Scientist: The target is methylated-DNA--[protein]-cysteine S-methyltransferase from Thermoflavifilum.

Target sequence: MAVAYQQYLFTSLGWLHIRATDQALTAIQFSEKQGTDQPNELTFRAACQLTEFLEKKRTSFDLPLEFRGTDFQKKVWLALQRIPYGHTITYTELALWLGDEKCIRAAAHASGTNPLLILVPCHRVVGSHGHLTGYAGGLWRKQKLLELEGALAMQAEISW

Starting minibinder: NFRRRRLQRRLRRKFAKKLQRQQKKVEKVEAQLQNGEITEEEAKAQKMQLILEAVKVSTAYRKVMRQLARGEEGTEEAQEDLAELEELLDQ

Colleague: All structures and binding changes here are computed predictions, unconfirmed by measurement.

Scientist: On binder helix 2, Ile51 rests against the target's Pro39, Glu41 and Phe44, and Ala54 against Phe44. Is Ile51Leu with Ala54Val worth it?

Colleague: Probably not; binding is predicted to fall sharply. No reliable bound arrangement emerges. The fit around target Phe44 may be sensitive to shape, but neither edit can be blamed alone.

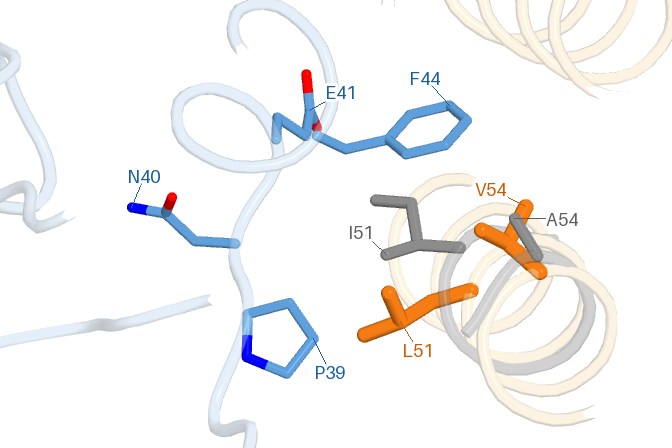
Ile51Leu and Ala54Val overlaid on the incumbent's pose, with old side chains gray, new ones orange, and target Pro39, Asn40, Glu41 and Phe44 blue. These views use one predicted model apiece and draw its polar contacts as dashes; a bond that most other predictions lack is treated as absent in the text.

Scientist: Gln23, on binder helix 1, also touches target Phe44. Is the Gln23Phe mutant expected to bind less well than the incumbent?

Colleague: Yes, much weaker binding is predicted. The mutant cannot be placed with confidence, so its contacts offer no explanation.

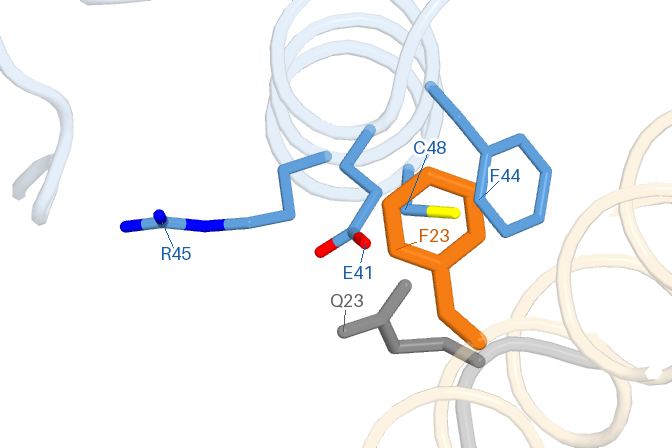
Gln23Phe overlaid on the incumbent's pose, near target Glu41, Phe44, Arg45 and Cys48.

Scientist: Binder Glu27, on helix 1, makes no lasting target contact. Would Glu27Asp be worth keeping?

Colleague: Yes, predicted binding improves, making this the incumbent. Asp27 has no lasting contact either, but binder Leu19 now meets target Phe44, so the effect may be indirect.

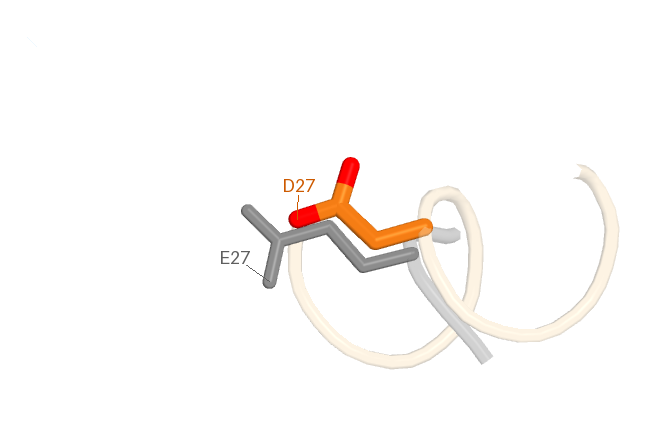
Glu27Asp, with no target residue close enough to draw.

Scientist: Binder Phe15, on helix 1, lies against target Leu9. Following Phe15Tyr, how does the mutant compare with the incumbent?

Colleague: It is predicted to bind far worse, and its placement is uncertain. The added hydroxyl may be costly to bury against leucine, which offers no side-chain hydrogen bond.

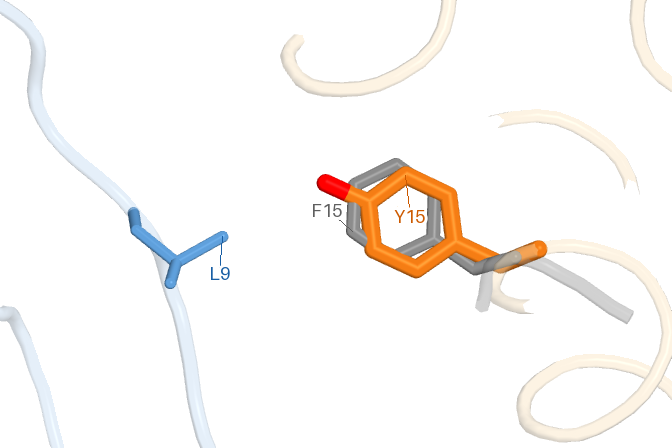
Phe15Tyr beside target Leu9.

Scientist: Binder Ala16, on helix 1, grazes target Thr51 and Glu55, while Lys47, on helix 2, forms a salt bridge with target Glu41. Any benefit from Ala16Trp plus Lys47Leu?

Colleague: None; the pair is a large predicted liability, with no dependable complex. Tryptophan may crowd the target helix, and leucine cannot make the salt bridge. Either could be responsible.

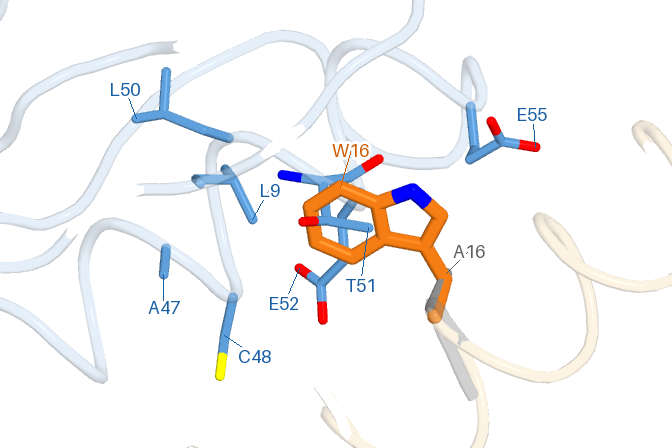
Ala16Trp overlaid on the incumbent's pose, near target Leu9, Cys48, Thr51, Glu52 and Glu55.

Scientist: On binder helix 1, Arg12 touches target Glu55, and Leu19 touches target Phe44 and Thr51. Is Arg12Glu with Leu19Asp worthwhile?

Colleague: Probably not; a steep drop in binding is predicted, without a clear pose. Plausibly Glu12 repels target Glu55, or Asp19 puts charge on a largely nonpolar patch, or both.

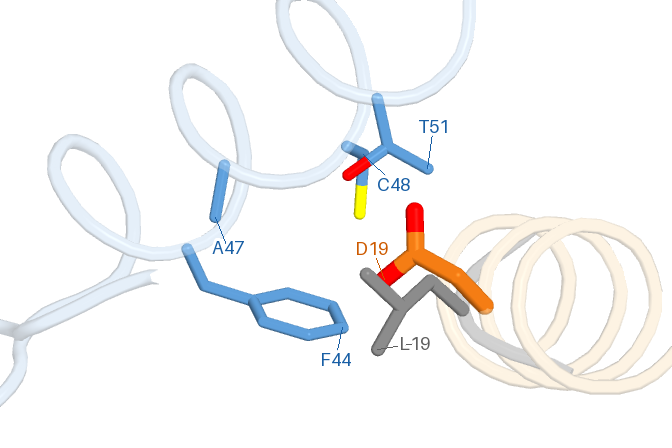
Leu19Asp overlaid on the incumbent's pose, near target Phe44, Ala47, Cys48 and Thr51.

Scientist: Binder Gln20, on helix 1, brushes target Glu52, and Ser58, on helix 2, has no consistent target partner. Is Gln20Arg with Ser58Asn expected to weaken binding?

Colleague: No, far better binding is expected, and this becomes the incumbent. Arg20 still only brushes Glu52, while Asn58 hydrogen-bonds to the backbone of target Tyr8 and Phe10. Binder Tyr61 picks up packing against Phe10, while binder Leu19 and Arg62 lose theirs with target Phe44 and Gln34, respectively. An amide can both donate and accept hydrogen bonds, which likely suits this strand, though the two edits' contributions aren't separated.

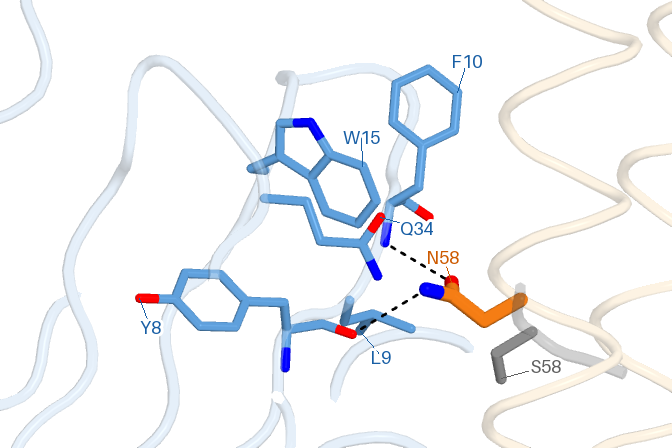
Ser58Asn among target Tyr8, Leu9, Phe10, Trp15 and Gln34.

Scientist: Binder Asn58 holds those backbone bonds, and Gln22, on helix 1, leans on target Phe44. Would Gln22Met with Asn58Phe be worth adopting?

Colleague: No, predicted binding declines greatly. Met22 only skims Phe44, and Phe58 trades the hydrogen bonds for packing against target Leu9 and Ala47. The binder shifts, and its Phe15, Leu52 and Val55 lose target Leu9, Pro39 and Asp37, respectively. Losing the backbone anchor is a plausible cause, though Met22 may contribute.

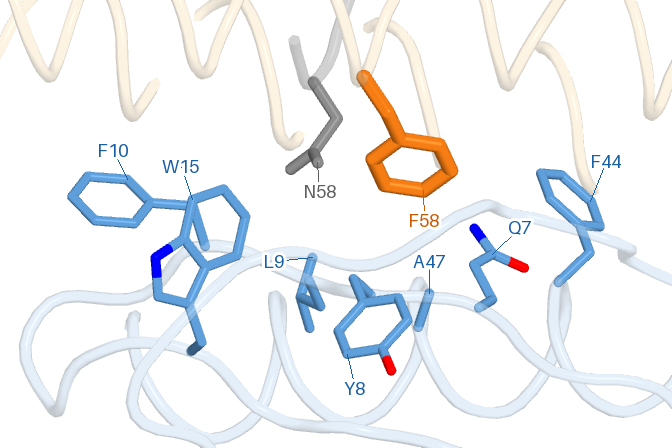
Asn58Phe near target Tyr8, Leu9, Phe10, Phe44 and Ala47.

Scientist: With Gln22Asn alone, at that same contact with target Phe44, how does binding compare?

Colleague: It is predicted to be comparable, so Gln22 stays. Asn22 still reaches Phe44, suggesting that a shorter amide does the same job.

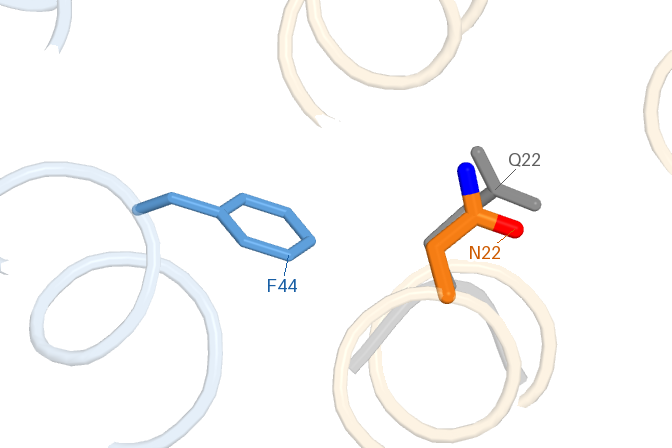
Gln22Asn beside target Phe44.

Scientist: Binder Arg20 lightly touches target Glu52, and Tyr61, on helix 2, sits against target Phe10. Any gain from Arg20Glu with Tyr61Arg?

Colleague: No gain and no harm are predicted, so neither is kept. Glu20 has no stable target contact, Arg61 hydrogen-bonds to the Phe10 backbone, and binder Thr59 gains a hydrogen bond to target Gln34. The new bonds may offset the lost ring packing.

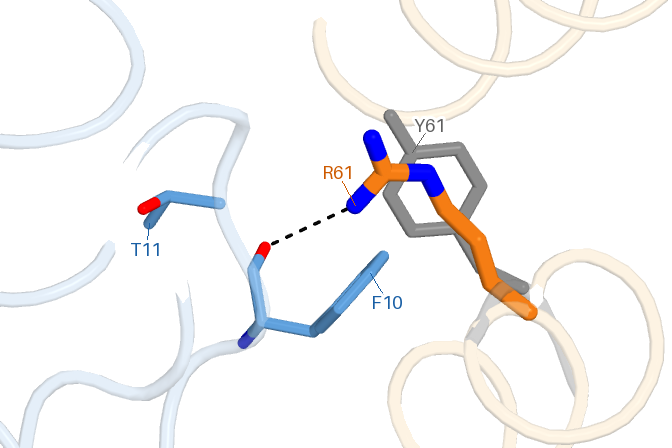
Tyr61Arg beside target Phe10 and Thr11.

Scientist: Binder Arg62, on helix 2, lies against target Phe10 and Trp15. Is Arg62Ala worth it?

Colleague: Probably, yes. A gain in binding is predicted, and the mutant becomes the incumbent. Ala62 keeps both contacts, binder Arg66 now meets Phe10, and binder Thr59 hydrogen-bonds to target Gln34. A small, uncharged side chain may let the helix settle better against the two rings.

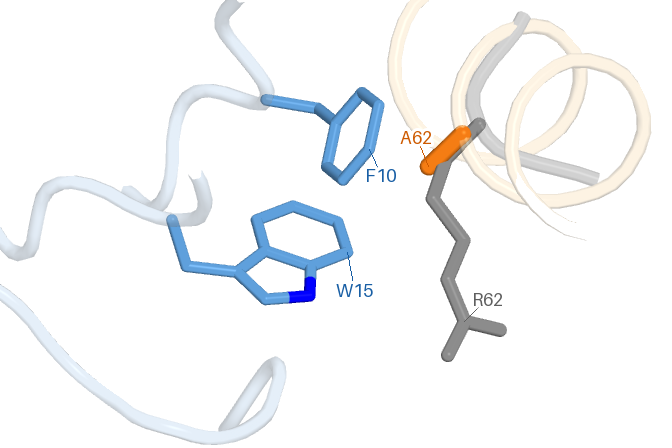
Arg62Ala beside target Phe10 and Trp15.

Scientist: Binder Val55, on helix 2, contacts target Asp37. Would the Val55Trp mutant be expected to bind less well than the incumbent?

Colleague: Yes, far weaker binding is predicted, with no trustworthy placement on the target. Tryptophan is probably too bulky beside this target loop.

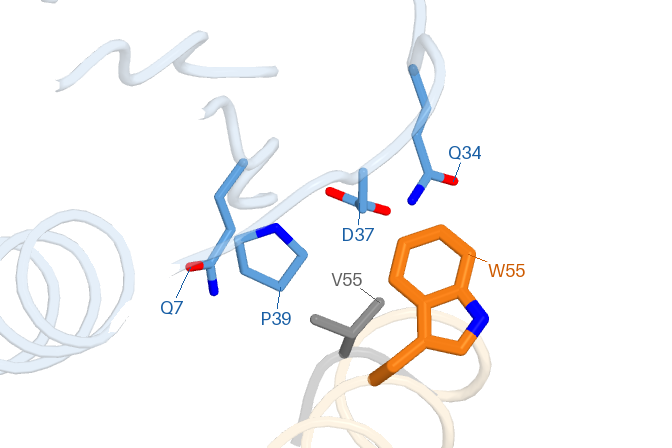
Val55Trp overlaid on the incumbent's pose, near target Gln7, Gln34, Asp37 and Pro39.

Scientist: Thr59, on binder helix 2, has that hydrogen bond to target Gln34. If Thr59His were adopted, would it earn its place?

Colleague: Not especially; predicted binding barely changes, so threonine stays. His59 bonds to both Gln34 and Asp37 of the target, but the added bond may merely replace one with water.

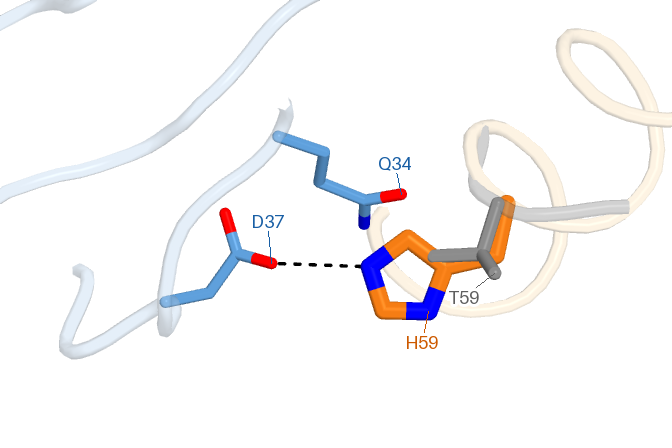
Thr59His beside target Gln34 and Asp37.

Scientist: Binder Gln23 still touches target Phe44, and binder Ile51 touches target Pro39, Glu41 and Phe44. Following Gln23Trp with Ile51Leu, how does binding compare?

Colleague: Modelled binding is comparable, and the incumbent stands. Trp23 spreads over target Glu41, Phe44 and Arg45, and Leu51 meets target Pro39, Asn40 and Phe44. Binder Leu19 regains Phe44, while binder Met48 loses Pro39. So neither a ring at 23 nor leucine at 51 is ruled out, despite the earlier mutants. Perhaps this incumbent is more tolerant, or the edits compensate for each other.

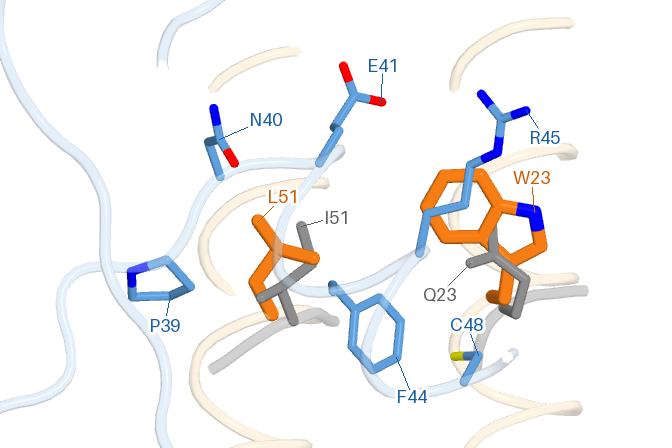
Gln23Trp and Ile51Leu near target Pro39, Asn40, Glu41, Phe44 and Arg45.

Scientist: Any benefit from Val55Ser, where the binder's valine rests on target Asp37?

Colleague: Neither benefit nor harm is predicted, so valine stays. Ser55 hydrogen-bonds to Asp37, apparently an even trade for the packing.

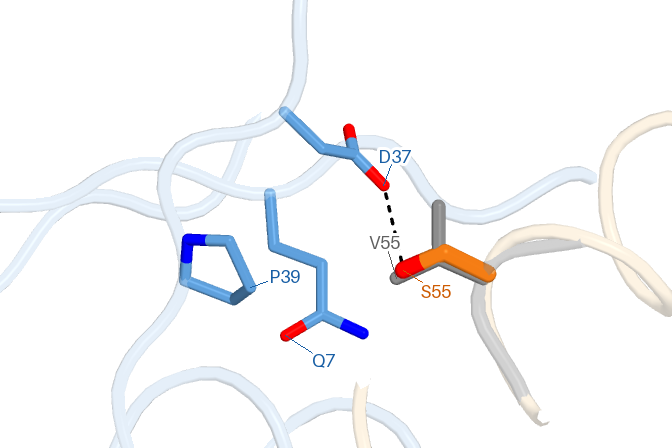
Val55Ser near target Gln7, Asp37 and Pro39.

Scientist: Which design comes out best overall?

Colleague: The one carrying Gln20Arg, Glu27Asp, Ser58Asn and Arg62Ala. It is predicted to bind far better than the start, with a confidently modelled interface.

Its sequence: NFRRRRLQRRLRRKFAKKLRRQQKKVDKVEAQLQNGEITEEEAKAQKMQLILEAVKVNTAYAKVMRQLARGEEGTEEAQEDLAELEELLDQ

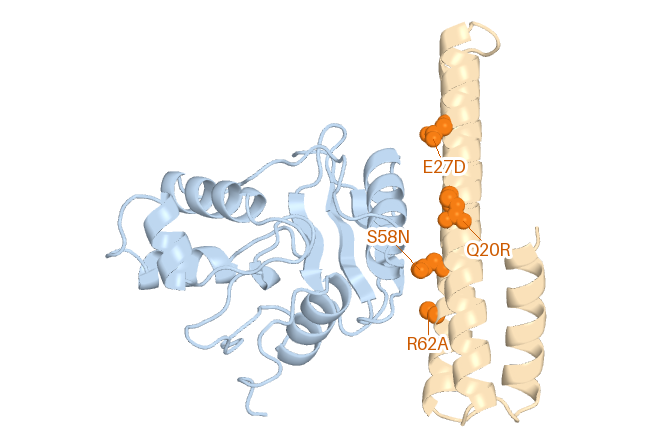
The whole final complex, with the target pale blue, the binder pale orange, and side chains that differ from the start as orange spheres.

Scientist: What does this target want from a binder?

Colleague: The predictions favor asparagine at binder position 58, bonding to the backbone of target Tyr8 and Phe10, although its gain comes paired with Arg20. They favor alanine over arginine at 62, against target Phe10 and Trp15, with binder Tyr61, Met65 and Arg66 also around Phe10. Binder Asp27 is favored for no clear reason.

The rest is mostly nonpolar packing: binder Phe15 on target Leu9, binder Leu19 on target Thr51, and binder Met48, Ile51, Leu52 and Ala54 across target Pro39 and Phe44. Amides at binder 22 and 23 flank Phe44, while binder Arg12 and Lys47 form salt bridges with target Glu55 and Glu41, respectively. Binder position 55 accepts a small side chain, polar or not.

In the binder, the predictions argue against tyrosine at 15, tryptophan at 55 and, at least in the starting design, phenylalanine at 23. Paired edits also cast suspicion on acids at 12 and 19, added bulk at 16 and 54, phenylalanine at 58 and losing the charge at 47. Extra hydrogen bonds to target Asp37 bring no predicted gain.